Q: The target is a four helix bundle protein from Bacteroidota, possibly a single domain of it.

Target sequence: MLAVCFKVPKSREYNAFVNQLIRSSSSVGANYRASQRAKSTADFINKLKIVEEEADESVYWLEIFEEILPTHSKEVLKLQKEGKELLAITVASINTAKRNQNRK

Starting binder: SKQKELIKQQKKYIKALKKLVKKKKKNGSSIKLDIIIAILLAIALIIYLALRLYKIIYGDDEYDEEEEELDKEFKEVVKEANN

A: Every structure and binding effect discussed here is predicted by computation, not measured in a laboratory.

Q: The first step changes the binder's leucine 45 to phenylalanine and lysine 75 to glycine. Leu45, in helix 2, rests against target Leu86 and Leu87, while Lys75, in helix 3, forms a salt bridge with target Glu82. What happens?

A: The pair is computed to be strongly unfavorable, and the binder has no reliable placement. The ring may crowd the target's leucines, and glycine both removes a charge and tends to loosen a helix, but either mutation could be responsible.

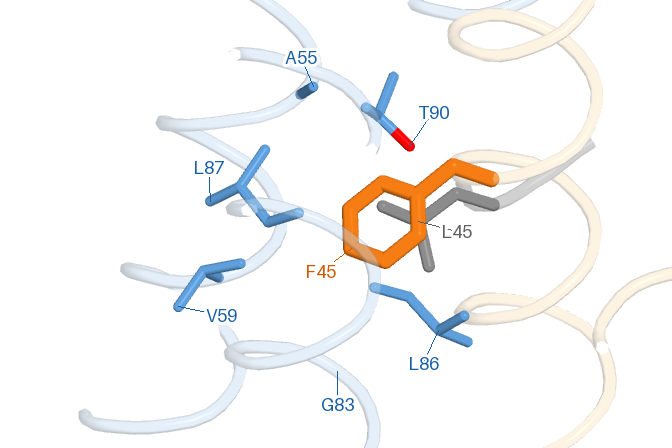
Leucine 45 to phenylalanine near target Leu86 and Leu87, with the old side chain gray, the new one orange and target residues blue. The close-ups each come from a single predicted structure, whose polar contacts are dashed; a bond that most other predictions lack is treated as absent in the text.

Q: Next come tyrosine 13 to asparagine and tyrosine 48 to arginine. Tyr13, in helix 1, grazes target Ser25 and Gly29. Tyr48, in helix 2, lies against target Glu82 and Leu86 and hydrogen-bonds to the glutamate.

A: This variant ranks lower, with an uncertain position on the target. Arginine could in principle pair with Glu82, but it may cover Leu86 less well than a ring does. The two effects cannot be separated.

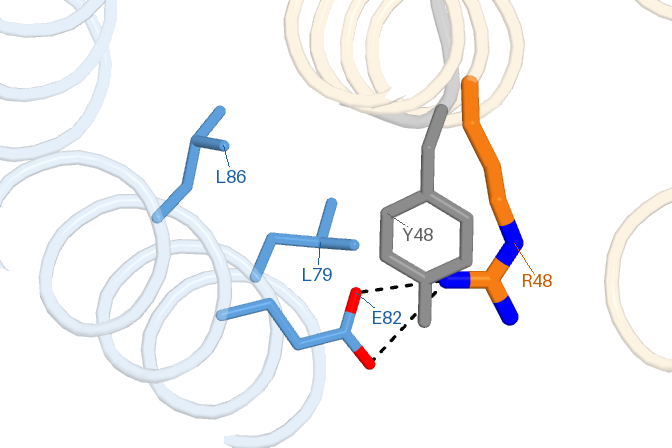
Tyrosine 48 to arginine, beside target Leu79, Glu82 and Leu86.

Q: What about isoleucine 39 to phenylalanine? This helix 2 residue contacts target Tyr32, Leu48 and Val51.

A: Predicted binding is essentially unchanged, so the starting design remains the current lead. The ring keeps those partners and reaches target Asn31 and Lys47, while binder Lys2 and Ile57 lose contacts. The site appears to have room for an aromatic group.

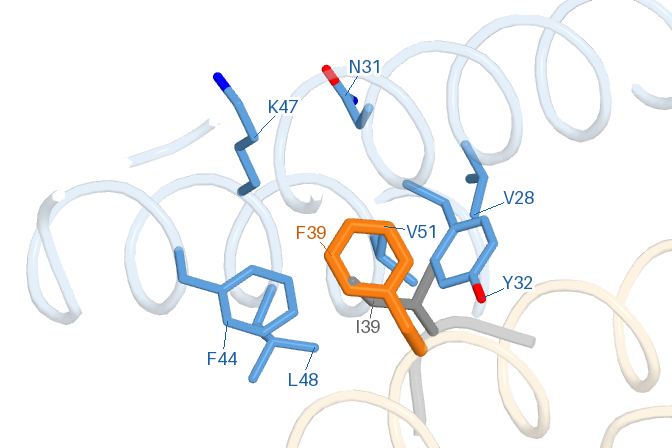
Isoleucine 39 to phenylalanine, among target Asn31, Tyr32, Lys47, Leu48 and Val51.

Q: And lysine 75 to methionine alone, at the salt bridge with target Glu82?

A: It is expected to hurt, and no dependable complex emerges. Methionine is long like lysine but uncharged. Losing the ion pair may matter in this design, though that does not show that every uncharged residue would do the same.

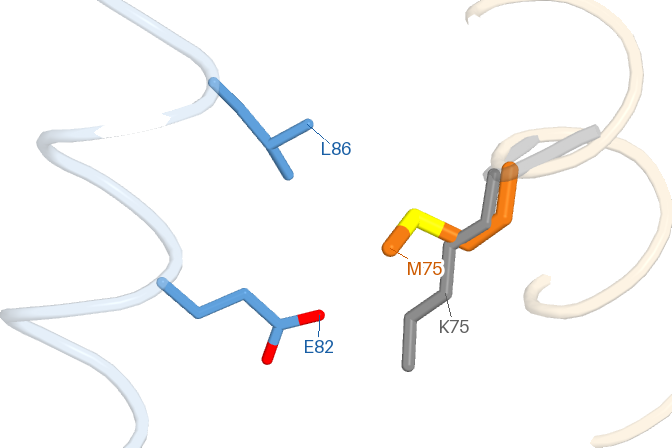
Lysine 75 to methionine, next to target Glu82 and Leu86.

Q: Now take leucine 40 to isoleucine with tyrosine 48 to methionine. Leu40, in helix 2, leans on target Tyr32, and Tyr48 meets target Glu82 and Leu86.

A: This is a much poorer predicted binder, without a trustworthy pose. Methionine cannot reproduce the hydroxyl's hydrogen bond, and isoleucine branches closer to the backbone than leucine. Both variants lacking Tyr48 rank lower, which suggests it matters, although each carries another mutation.

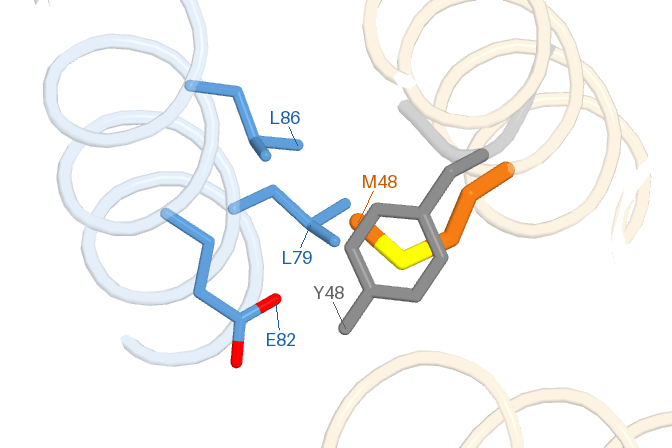
Tyrosine 48 to methionine, with target Leu79, Glu82 and Leu86.

Q: How do isoleucine 36 to alanine and valine 78 to alanine fare? Ile36, in helix 2, touches target Tyr32, and Val78, in helix 3, touches target Leu86 and Ile89.

A: Together they are computed to be favorable, and both enter the current lead. Ala36 still reaches Tyr32, and Ala78 keeps Ile89. New contacts join binder Leu41 to target Thr90, binder Tyr48 to target Leu79, and binder Leu49 to target Val59. Alanine suits helices, and the smaller side chains may let the binder settle closer, but neither earns the credit alone.

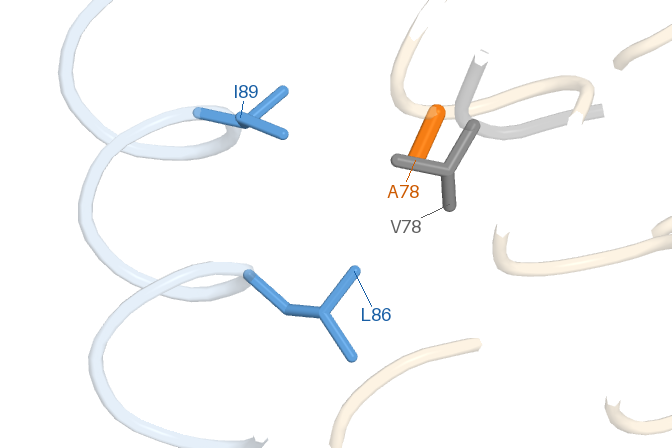
Valine 78 to alanine, facing target Leu86 and Ile89.

Q: The next mutation is leucine 20 to alanine, in helix 1. Leu20 has no consistent contact with the target.

A: The design ranks higher and becomes the current lead. Ala20 also stays off the target. Binder Ile43 gains target Tyr32 and binder Ile47 gains target Ser25, while other contacts disappear. These shifts do not clearly explain the gain, which may come indirectly from how the binder's helices fit together.

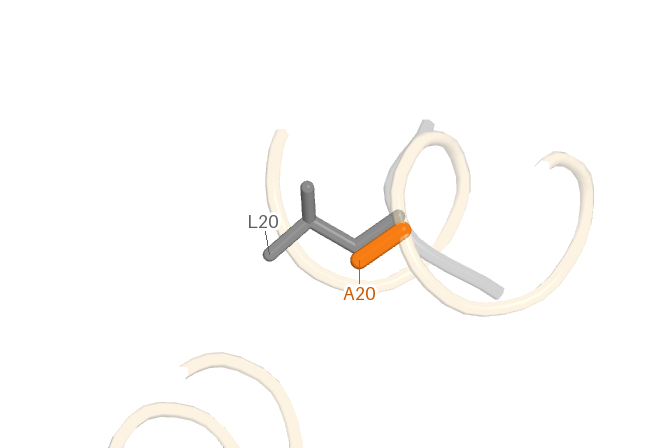
Leucine 20 to alanine, with no target residue near enough to draw.

Q: What of serine 30 to threonine with isoleucine 43 to asparagine? Ser30, in a loop, brushes target Asn100. Ile43, in helix 2, covers target Val28, Gly29 and Tyr32.

A: The combination is expected to hurt. Thr30 makes no lasting contact, and Asn43 only skims target Ser25, Val28 and Gly29. Binder Ile46 and Ile47 also lose touch with target Ser25. A polar amide probably suits this largely nonpolar patch poorly, although the loop mutation may contribute.

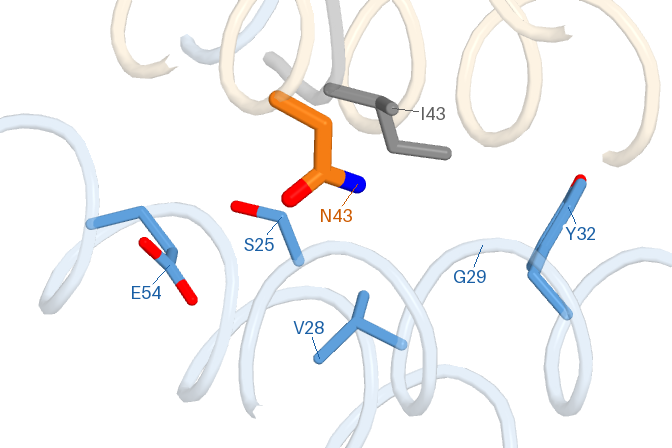
Isoleucine 43 to asparagine, near target Ser25, Val28, Gly29 and Tyr32.

Q: Another step pairs alanine 38 to lysine with isoleucine 47 to tyrosine, both in helix 2. Ala38 nestles against target Ser93 and Ile94, with a backbone hydrogen bond to Ser93. Ile47 touches target Ser25.

A: The variant ranks far lower, and its placement is unreliable. Ala38 sits so close to the target that a long, charged lysine probably cannot fit, though the bulkier tyrosine could interfere too.

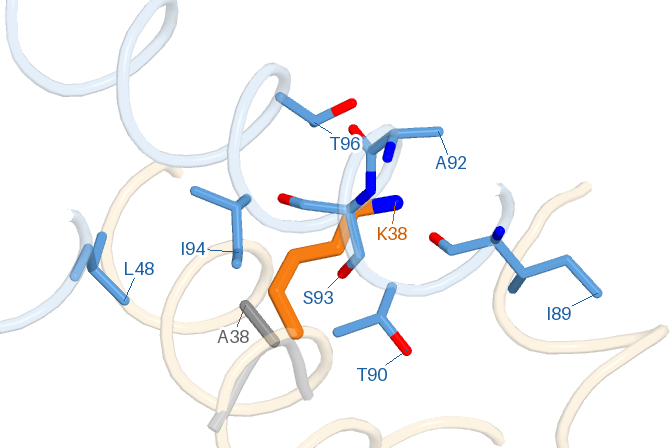
Alanine 38 to lysine, with the variant laid onto the earlier design's pose, near target Leu48, Ser93 and Ile94.

Q: How about isoleucine 37 to tyrosine? Ile37, also in helix 2, has only a glancing contact with target Ser93.

A: That is computed to be unfavorable. Tyr37 lies more fully against Ser93, and binder Ile31, Ile35 and Leu41 pick up target Gln101, Leu48 and Ile89, respectively. The contacts do not explain the decline, and they show that touching more of the target need not improve a prediction.

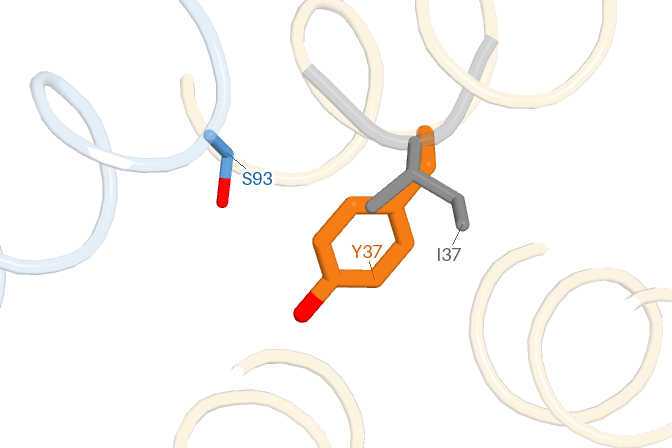
Isoleucine 37 to tyrosine, beside target Ser93.

Q: Isoleucine 39 to phenylalanine returns, now with aspartate 71 to serine. In the current lead, Ile39 contacts target Tyr32 and Leu48, while Asp71, in helix 3, has no steady partner on the target.

A: This is a better predicted binder, and both mutations are carried forward. Phe39 spans target Asn31, Tyr32, Ser35, Phe44, Leu48 and Val51, and binder Lys32 gains a hydrogen bond to the backbone of target Ala38. Ser71 stays off the interface. The ring plausibly fills its site better, but it made no difference in the starting design, so the serine or the intervening alanines may matter.

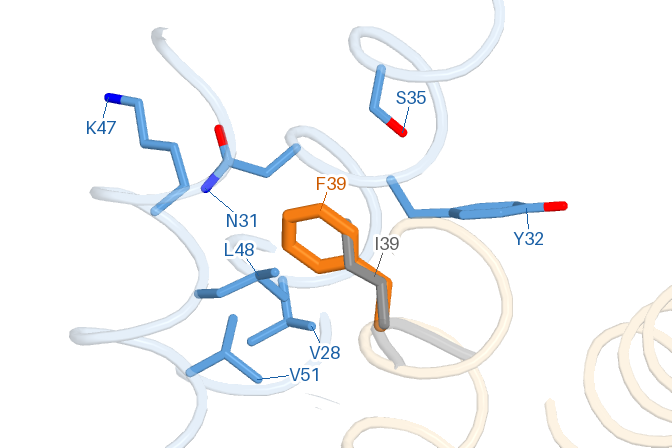
Isoleucine 39 to phenylalanine, surrounded by target Asn31, Tyr32, Ser35, Leu48 and Val51.

Q: Then come leucine 53 to tyrosine and lysine 75 to leucine. Leu53, in helix 2, contacts target Phe17 and Phe65. Lys75 pairs with target Glu82 and rests on target Leu86.

A: The ranking holds about level, and neither mutation is kept. Tyr53 meets target Tyr14, Phe17, Val18 and Leu62, while Leu75 keeps Leu86 without the salt bridge. The ion pair is therefore not indispensable in this variant, though a gain at one position could be masking a loss at the other.

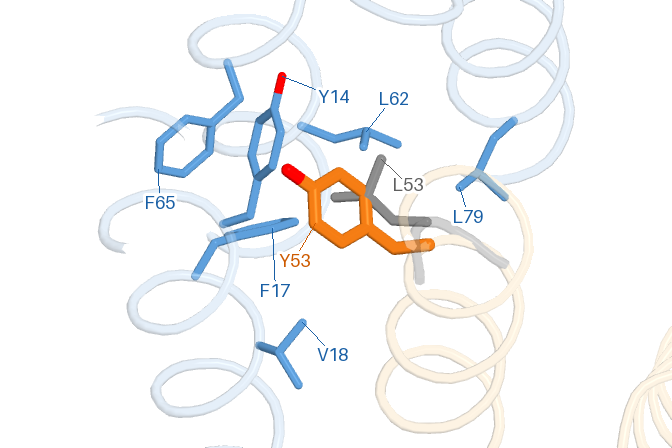
Leucine 53 to tyrosine, among target Tyr14, Phe17, Val18, Leu62 and Phe65.

Q: What does phenylalanine 74 to isoleucine do? Phe74, in helix 3, lies against target Leu86.

A: It is expected to hurt substantially. Ile74 still touches Leu86, but the hydrogen bonds from binder Lys32 to target Ala38 and from binder Ala38 to target Ser93 vanish. Because those lie on helix 2, the ring may help hold the binder's helices in position.

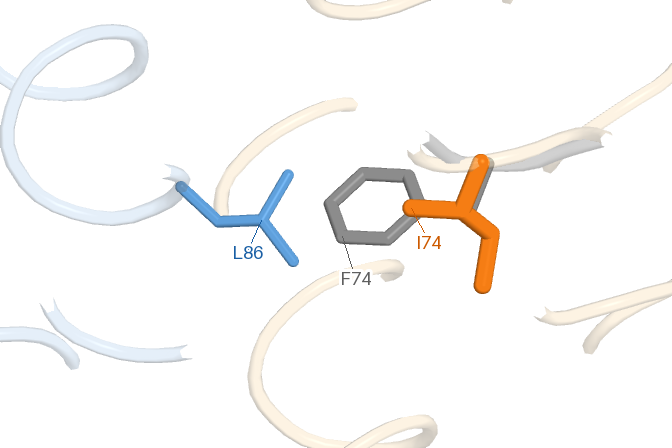
Phenylalanine 74 to isoleucine, against target Leu86.

Q: And alanine 78 to phenylalanine, where the binder's methyl group touches target Ile89?

A: The result is a far poorer predicted binder. Phe78 reaches target Leu86 as well as Ile89, but binder Ile31 and Ile35 lose target Thr41, and binder Lys32 loses its hydrogen bond. The ring may act as a wedge that shifts the binder.

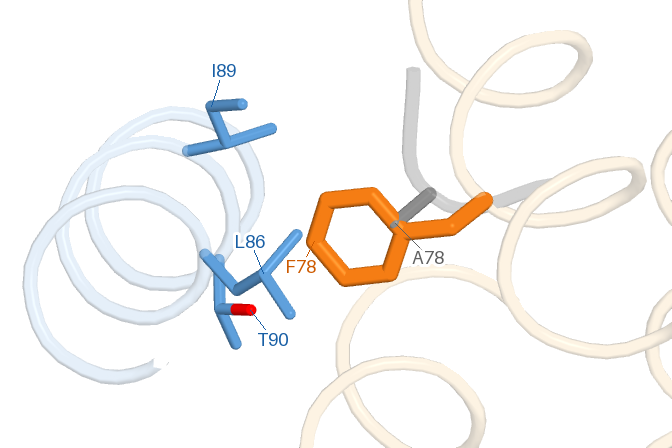
Alanine 78 to phenylalanine, near target Leu86, Ile89 and Thr90.

Q: Consider tyrosine 13 to arginine. Tyr13 now lightly touches target Gly29 and Arg33.

A: This ranks lower. Arg13 finds no stable partner, binder Ile31 loses target Thr41, and the hydrogen bond from binder Lys32 is absent. Repulsion from target Arg33 is possible, but the earlier variant with neutral asparagine here also ranks lower, so losing the ring may be what matters.

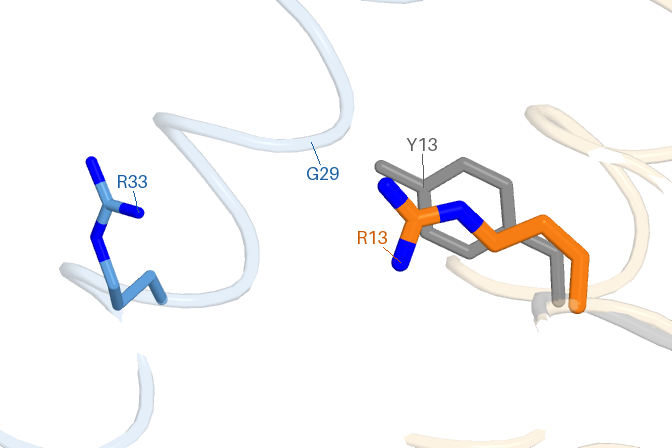
Tyrosine 13 to arginine, near target Gly29 and Arg33.

Q: What about alanine 78 to leucine, again opposite target Ile89?

A: It is computed to be strongly unfavorable. Leu78 touches target Leu86 and Ile89, while binder Ile31 loses target Thr41 and Asn100. As with phenylalanine, extra bulk seems to add local contact at the expense of the fit elsewhere.

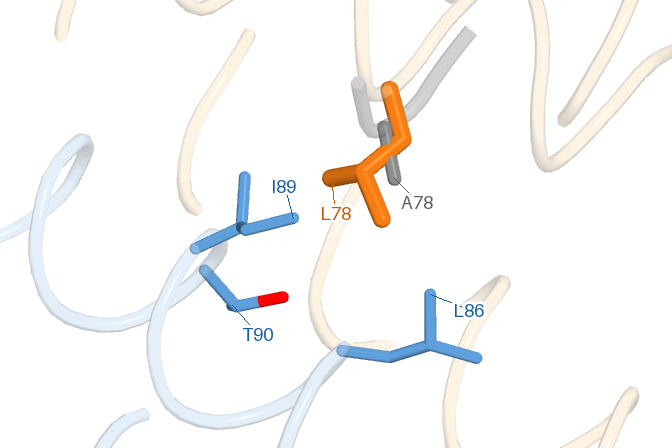
Alanine 78 to leucine, beside target Leu86, Ile89 and Thr90.

Q: Which design ranks highest overall?

A: The current lead, which carries leucine 20, isoleucine 36 and valine 78 each to alanine, isoleucine 39 to phenylalanine, and aspartate 71 to serine. It is a far better predicted binder than the start, and its interface is modelled with confidence.

Final binder: SKQKELIKQQKKYIKALKKAVKKKKKNGSSIKLDIAIAFLLAIALIIYLALRLYKIIYGDDEYDEEEEELSKEFKEVAKEANN

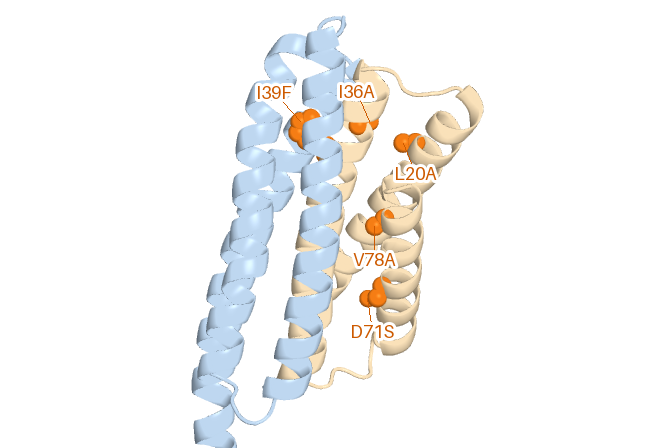
The whole final complex, with the target pale blue, the binder pale orange and side chains that differ from the start as orange spheres.

Q: So what does this target want from a binder?

A: The predictions favor a long, mostly nonpolar helix 2 lying along the bundle. Binder Ile35 and Phe39 cover the region around target Phe44 and Leu48, binder Ile43 covers target Val28 and Tyr32, and binder Leu45 meets target Leu86 and Leu87. Binder Leu49, Leu53, Ile56 and Ile57 continue this strip over target Phe17, Leu62, Phe65 and Leu79.

Near target Glu82 and Leu86, the predictions favor binder Tyr48, with its ring and hydroxyl, and an aromatic residue at binder position 74. Binder Lys75 supplies a salt bridge that seems useful but not essential. Small side chains are favored at binder position 78 and probably 38, with alanine also preferred at 20, away from the interface.

They argue against bulk at 78, tyrosine at 37, arginine at 13 and isoleucine at 74. Less certainly, since these mutations come in pairs, they also disfavor a polar residue at 43, lysine at 38 and replacing Tyr48.